A tryptophan flanked by methionines and other oily side chains marks the binding site on this target, a DUF2059 domain-containing protein from Gilvimarinus. Every structure here is computed rather than measured, so read each effect on binding as a prediction.

Target sequence: MKKLLATAALVLCSGAQAEPVYELMDLIGSKDQLNQMSGQMVNMMVQANPALAPYQDVIGQWSEKYFTWDAMKDDMVVIYKKYFTDAEIEKLIEFYSSPVGKKAIEVMPQLFQEGSQVGMRIAQEHQAELMQMLEDAKAENEAEAAE

Starting minibinder, 94 residues: SEEAIDRAIELLRRYARESGSKAGKLVADALEKVKETLKEFNRSKDRLEKVRLAIIVQARILPLMYFYGGDPVIGAILETLFREVSKDMSEDLS

A model of the two together, with the target as the first chain:
């Protein structure tokens, strides 16, 4: 009984996450984010560069083959370990496994989008003053050049 | 064109120095490599090779936008660069 339970626990630990950075990336949805970016990459390329339209299918096949989570995940591990110690990775896993950590991940896209809208609204509300400040700066630069 | 990428690199290096941002320097260093590919695009006489190089330029900028675009300064610089360089290459290929 105890030996079978210990064996099962070791298998579960070994089979699930040999590298804790993978667990962190699973918790924060890095695979889904990367797959979404890769899935949109061809459309973004062709939209910005219409001359690529005849090659859209070729770019798509190339992207699906090489711009995948499996192709990039180990490079992402190297990047995380560049900035975080193993102990810090474990603390991040603990946080993002918690109810508030999961909620933070769930609402972060909305927070980002709504914060961006606040920034756009503030810019619109104060664009006349920005124009005046730019005009004043231009006049000062011209006066200094004339001196 | 090459002027757009030079400006983006300059802006990123200035941002890195003034803010202490390690990300700004890393992105600027990555754009130096993209600039080499863009120069190769400009020198190429073969249309298919220019298409390949255009794809590589765009494929190297897009991941930078994904990973570093959360920084509003870096994001704005990269979005402007991507749009300008992509447009220039598209006109060249047309």
């Amino acid at each position: 009984m105890k030996k079978l339970l210990a064996t099962a626990a070791l298998v579960l630990c070994s089979g699930a996450q040999a590298e804790p950075v993978y667990e962190l990336m699973d918790l924060i949805g890095s695979k889904d984010q990367l797959n979404q970016m890769s899935g949109q990459m061809v459309n973004m390329m062709v939209q910005a560069n219409p001359a690529l339209a005849p090659y859209q299918d070729v770019i798509g096949q190339w992207s699906e083959k090489y711009f995948t989570w499996d192709a990039m995940k180990d490079d992402m591990v190297v990047i995380y370990k560049k900035y975080f110690t193993d102990a810090e990775i474990e603390k991040l896993i603990e946080f993002y496994s918690s109810p508030v950590g999961k909620k933070a991940i769930e609402v972060m896209p909305q927070l980002f989008q709504e914060g961006s809208q606040v920034g756009m609204r503030i810019a619109q509300e104060h664009q006349a003053e920005l124009m005046q400040m730019l005009e004043d700066a231009k006049a000062e630069n011209e006066a200094e050049a004339a001196e | 064109s090459e002027e757009a990428i030079d400006r983006a690199i300059e802006l990123l290096r200035r941002y890195a120095r003034e803010s202490g941002s390690k990300a700004g320097k890393l992105v600027a260093d990555a754009l130096e490599k993209v600039k080499e590919t863009l120069k190769e695009f400009n020198r190429s006489k073969d249309r298919l090779e220019k298409v390949r190089l255009a794809i590589i330029v765009q494929a190297r900028i897009l991941p930078l936008m994904y990973f570093y675009g959360g920084d509003p300064v870096i994001g704005a610089i990269l979005e402007t660069l991507f749009r300008e360089v992509s447009k220039d290459m598209s006109e060249d290929l047309s």

Binder helix 3 lies against that tryptophan, Trp62, and against target Met37, Met41, Met44 and Met45. Binder helix 4 covers target Ala48, Asn49 and Ala51. This design is the first running best.

## Mutant 1: G70N/F82Y

Relative to the running best, G70N/F82Y is predicted to leave association with the target about the same. On binder helix 4, Tyr82 rests on target Ala48 as phenylalanine does, and adds a hydrogen bond to the backbone of target Met44. Binder Ile55, however, loses target Met45, and loop position 70 makes no lasting contact either way. An extra hydrogen bond need not bring a net gain. Neither replacement is kept.

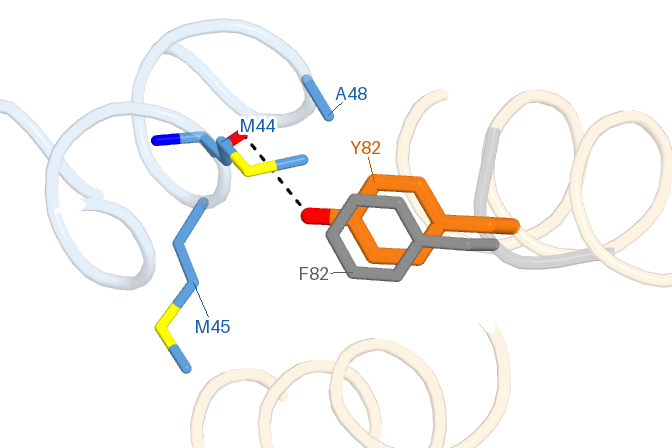
F82Y beside target Met44, Met45 and Ala48, with the old side chain gray, the new one orange and target residues blue. Only one of the repeated predictions is pictured each time, with dashes for its possible hydrogen bonds; only those that persist from model to model count as bonds in the text.

## Mutant 2: L26M/Q58F/G70F

Predicted binding after L26M/Q58F/G70F is far worse than that of the running best. The mutant cannot be placed reliably on the target, leaving only the old contacts as clues. Binder Leu26 just grazes target Tyr83 and Gly70 has no steady partner, whereas Gln58, on helix 3, hydrogen-bonds to target Asn49 and the Met45 backbone. A phenyl ring cannot make those bonds, so Q58F is the main suspect. The starting design stays.

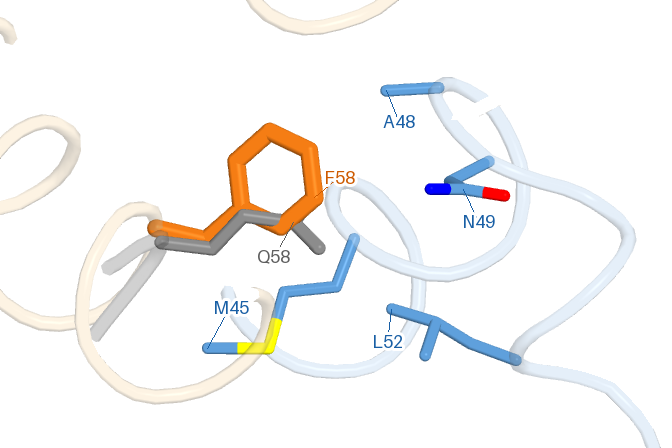
Q58F with target Met45, Ala48, Asn49 and Leu52.

## Mutant 3: A59V/F82S/S90Y

Modelled affinity for A59V/F82S/S90Y is compromised, and no trustworthy pose emerges. In the running best, binder Ala59 sits against target Trp62, Phe82 covers target Ala48, and Ser90 hydrogen-bonds to target Asn49 and the Ala51 backbone. Enlarging the small side chains or removing the ring could each spoil the fit. All three replacements are dropped.

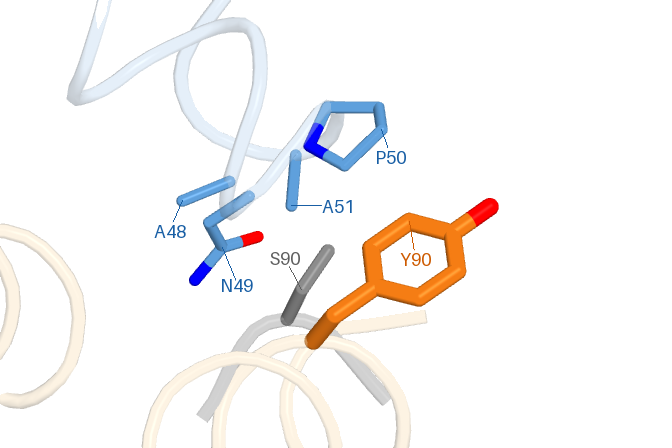
S90Y with target Ala48, Asn49, Pro50 and Ala51.

## Mutant 4: L48T/F82E

As far as binding the target goes, L48T/F82E is predicted to be detrimental. Binder Glu82 hardly reaches target Ala48, and a carboxylate is probably a poor partner for that methyl group. On helix 3, Thr48 gives up leucine's faint contact with target Tyr55, and Ile56 comes away from target Trp62. The mutant is set aside.

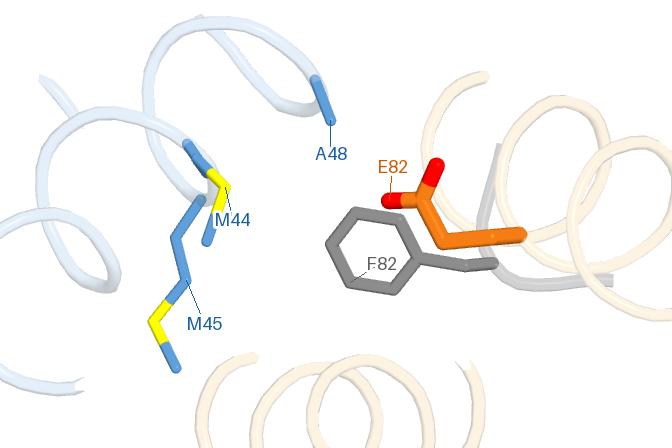
F82E near target Met44, Met45 and Ala48.

## Mutant 5: P63I/Y66F

For P63I/Y66F, computed affinity shows an improvement over the running best. Binder Pro63 has no steady partner, but Ile63 reaches target Phe67. Binder Phe66 keeps tyrosine's contact with target Met37 and adds target Gln33 and Leu34. Elsewhere, binder Phe82 gains target Met44, although Ile55 loses target Met45 and Ser90 its bond to the target Ala51 backbone.

Broader nonpolar packing is a plausible cause, and removing a proline may also steady helix 3. The two replacements share the credit and enter the new running best.

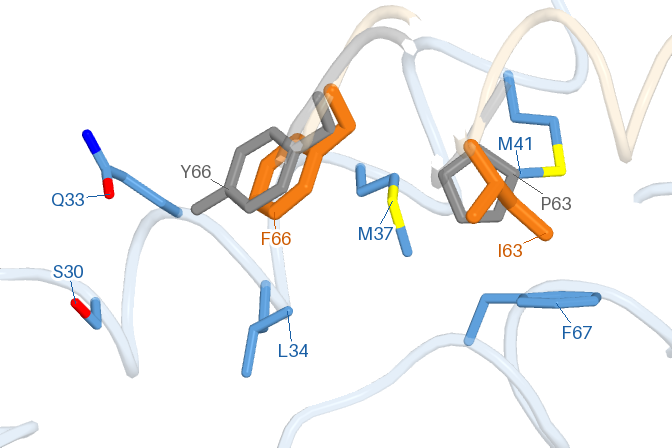
P63I/Y66F with target Gln33, Leu34, Met37 and Phe67.

## Mutant 6: Q58T/S90M

If Q58T/S90M is made, binding is expected to be poorer. Binder Thr58 still touches target Met45, and Met90 touches target Asn49, but the hydrogen bonds from these positions vanish. Threonine is probably too short to stand in for glutamine, and methionine lacks serine's hydroxyl. Binder Phe67 also loses target Met72. Neither replacement goes forward.

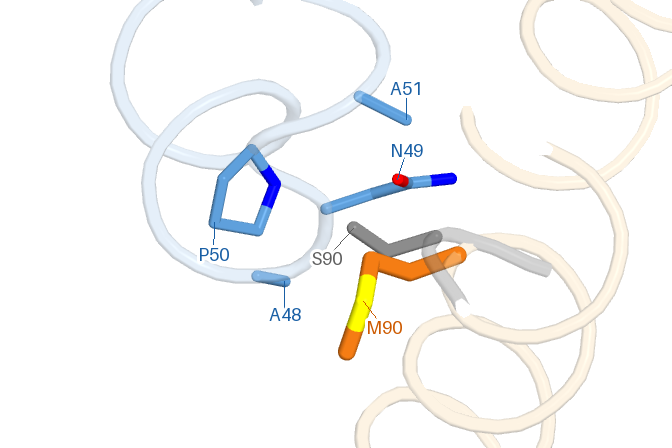
S90M beside target Ala48, Asn49, Pro50 and Ala51.

## Mutant 7: Q58Y/F66Y

Relative to the running best, Q58Y/F66Y weakens the modelled association. Binder Tyr58 keeps a hydrogen bond to target Asn49 and reaches target Leu52, but lacks glutamine's bond to the Met45 backbone. Binder Tyr66 retains its packing and bonds to the backbone of target Gln33.

Meanwhile helix 4 loosens: Ser86 leaves target Ala48, Ser90 stops bonding to target Asn49, and Leu93 leaves target Ala51. The large ring at binder position 58 may be wedging it away. The running best stands.

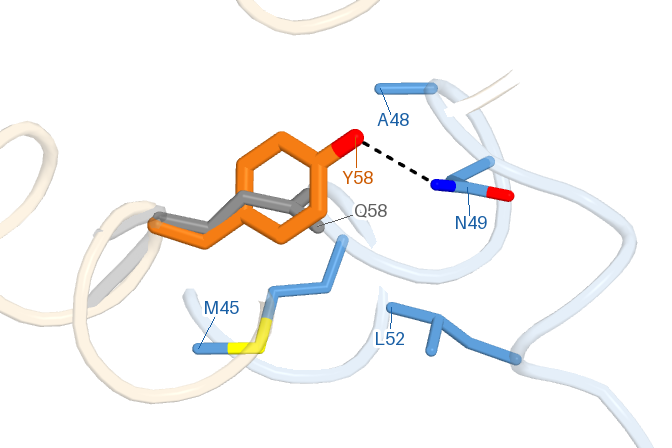
Q58Y among target Met45, Ala48, Asn49 and Leu52.

## Mutant 8: G24A/S90N

Predicted binding after G24A/S90N is on par with that of the running best. Binder Asn90 stays against target Asn49 and adds Pro50, exchanging serine's hydrogen bond to Asn49 for one to the target Ala51 backbone. This looks like an even trade between small polar side chains. Position 24, on binder helix 2, remains off the interface. The pair is not retained.

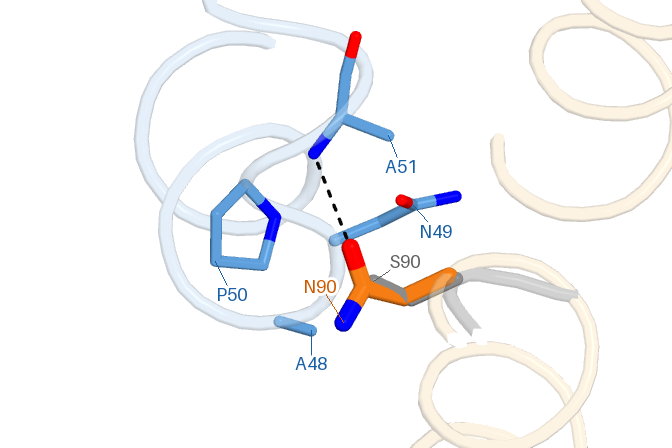
S90N with target Asn49, Pro50 and Ala51, the old binder laid onto the new pose.

## Mutant 9: F66A/S90P

Computed affinity for F66A/S90P is severely compromised. Where binder Phe66 spans target Gln33, Leu34 and Met37, alanine merely brushes Met37. Binder Pro90 touches target Asn49 and Ala51 without hydrogen bonding, and may distort helix 4. Binder Leu48 also loses target Tyr55, and Ala59 loses target Trp62. Either replacement could account for much of the damage, and both are discarded.

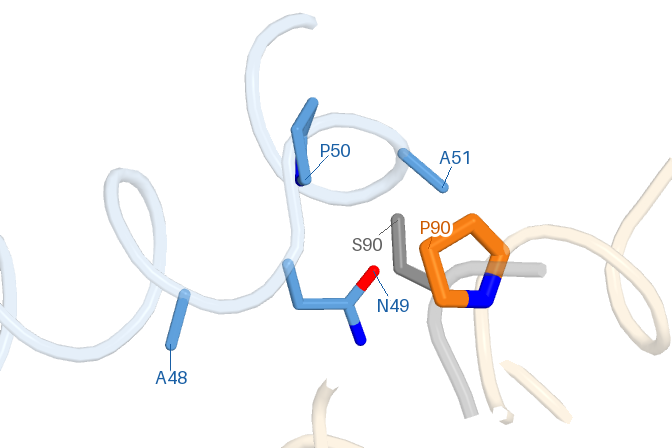
S90P near target Ala48, Asn49, Pro50 and Ala51.

## Mutant 10: K25E/I63G/S90F

For binding the target, K25E/I63G/S90F is predicted to be detrimental. Binder Gly63 has no side chain to reach target Phe67, and binder Ile55, Ile56 and Ala59 all part from target Trp62, perhaps because glycine makes helix 3 less rigid. Binder Phe90 spreads over target Asn49, Pro50 and Ala51 but sacrifices serine's hydrogen bond. Binder position 25 has no steady contact before or after. Nothing is carried forward.

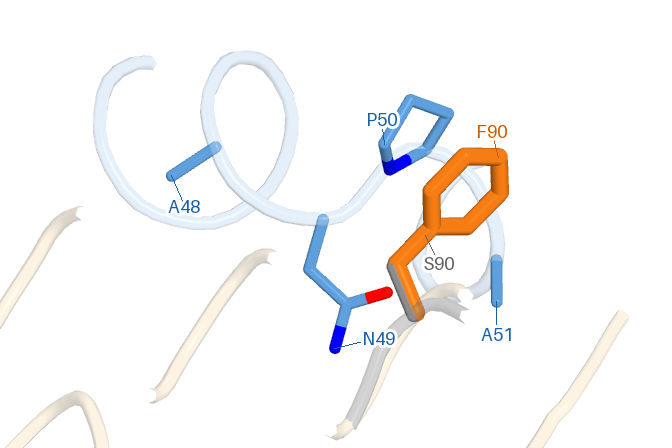
S90F with target Asn49, Pro50 and Ala51, the old binder superposed on the new pose.

## Mutant 11: D29N/R60K

The affinity prediction for D29N/R60K is an improvement over the running best. Neither binder position, 29 on helix 2 or 60 on helix 3, holds a contact with the target before or after. Binder Ile63 does pick up target Met37, but the contacts do not explain how these mild replacements help. Both join the running best.

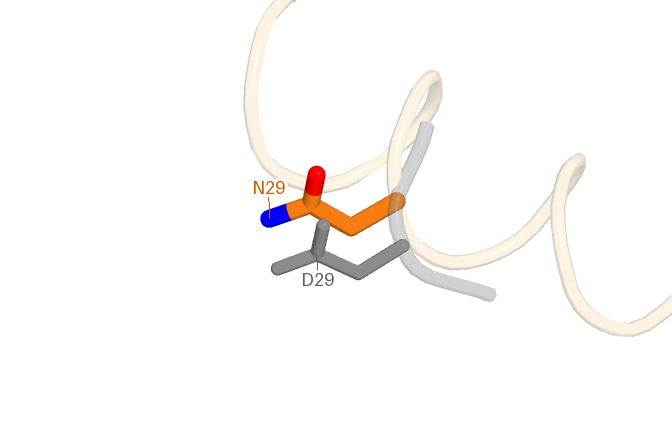
D29N, with no target residue close enough to be drawn.

## Mutant 12: K45E/L62I

If K45E/L62I is made, binding is expected to be comparable. On helix 3, Ile62 lies against target Met41, Met44 and Met45, just as its isomer leucine does. Binder Ile55, Ala59 and Met65 gain target Met45, Met41 and Met44 respectively, while Ile63 loses target Met37. The charge reversal at binder position 45 falls in a loop with no lasting target contact. The running best is unchanged.

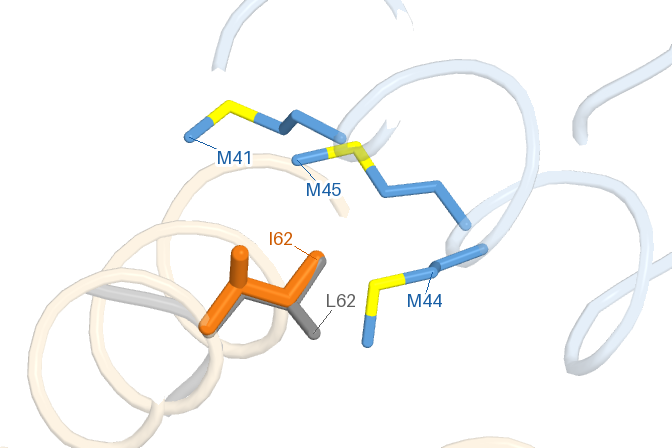
L62I against target Met41, Met44 and Met45.

## Mutant 13: V27A/E49D/L62I

Relative to the running best, V27A/E49D/L62I strengthens the predicted association. Binder Ile62 again keeps leucine's methionine partners, Ile55 gains target Met45 and Met65 gains target Met44. This time Ile63 holds on to target Met37.

Binder positions 27, on helix 2, and 49, on helix 3, make no steady target contact in either form. Since L62I is neutral alongside K45E, its companions appear to matter, perhaps through how the helices settle together. All three replacements enter the running best.

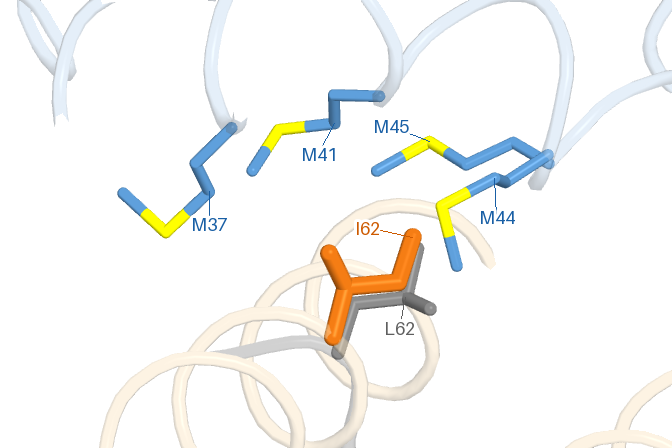
L62I with target Met37, Met41, Met44 and Met45.

## Mutant 14: F67R/F82Y

Modelled binding after F67R/F82Y is far worse than that of the running best. The binder's Phe67, on helix 3, nestles against target Leu34 and Met72, whereas arginine finds no stable partner. Binder Tyr82 preserves the packing on target Met44 and Ala48 and bonds to the backbone of target Met44 and Met45. Because F82Y is tolerated in mutant 1, the likelier cause is trading a ring for a charge beside an oily patch. Both replacements are rejected.

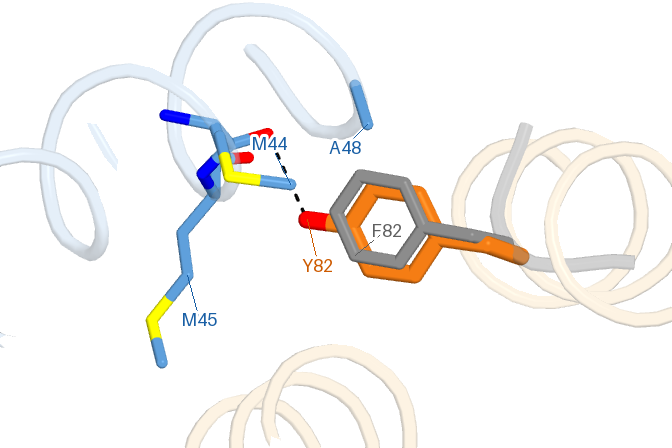
F82Y alongside target Met44, Met45 and Ala48.

## Mutant 15: R47L/F82V/S86Q

Predicted affinity for R47L/F82V/S86Q is heavily compromised. Binder Val82 loses phenylalanine's hold on target Met44 and Ala48. Binder Gln86 stays on Ala48 as serine does and bonds to the target Met44 backbone, but Gln58 loses its hydrogen bonds to target Met45 and Asn49. Binder Leu47 also lacks arginine's glancing contact with target Tyr55.

Reshaping helix 4 may disturb the neighbouring polar contacts, and new packing of binder Ala59 and Ile63 on target Met41 does not compensate. The mutant is dropped.

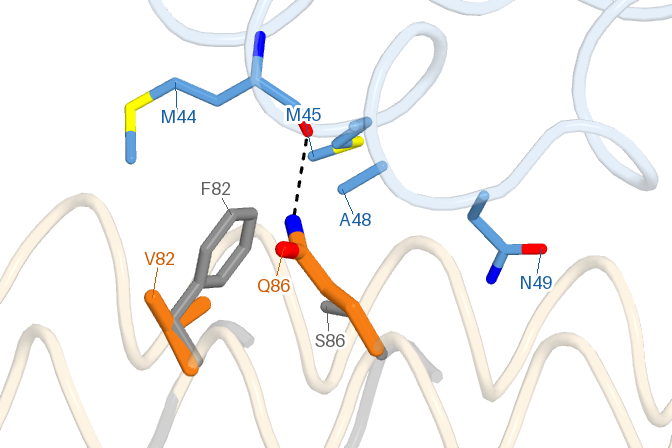
F82V/S86Q with target Met44, Met45, Ala48 and Asn49.

## The resulting design

The overall best is mutant 13, which carries V27A/D29N/E49D/R60K/L62I/P63I/Y66F. It is predicted to bind far better than the starting design, with a confidently modelled interface.

Its sequence: SEEAIDRAIELLRRYARESGSKAGKLAANALEKVKETLKEFNRSKDRLDKVRLAIIVQAKIIILMFFYGGDPVIGAILETLFREVSKDMSEDLS

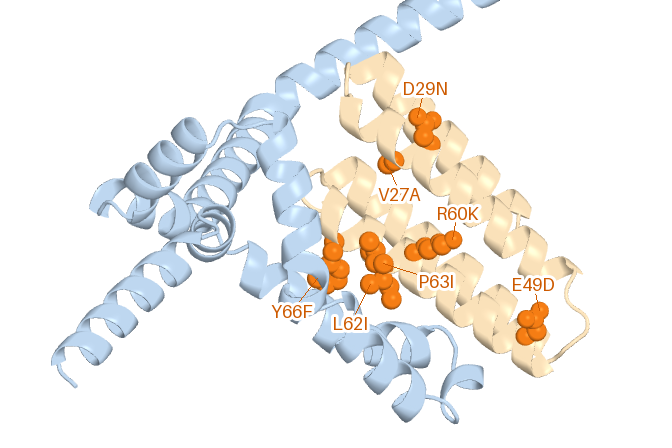
The whole final complex, with the target pale blue, the binder pale orange and side chains that differ from the start as orange spheres.

The predictions favor a long nonpolar face on binder helix 3. Ile55, Ile56 and Ala59 meet target Trp62, while aliphatic side chains at 62 and 63 cover the target's methionines and its Phe67. Phenylalanines suit binder position 66, over target Met37, and position 67, against target Leu34 and Met72.

Around target Asn49, they favor hydrogen bonding from glutamine at binder position 58 and a small polar residue, serine or asparagine, at 90. Binder position 82 does best with an aromatic ring over target Ala48.

They disfavor shrinking binder positions 63, 66 or 82, placing charge at 67 or 82, exchanging Gln58 for threonine or a ring, and putting proline or a bulky side chain at 90. Every mutant combines replacements, so these preferences for individual positions remain inferences.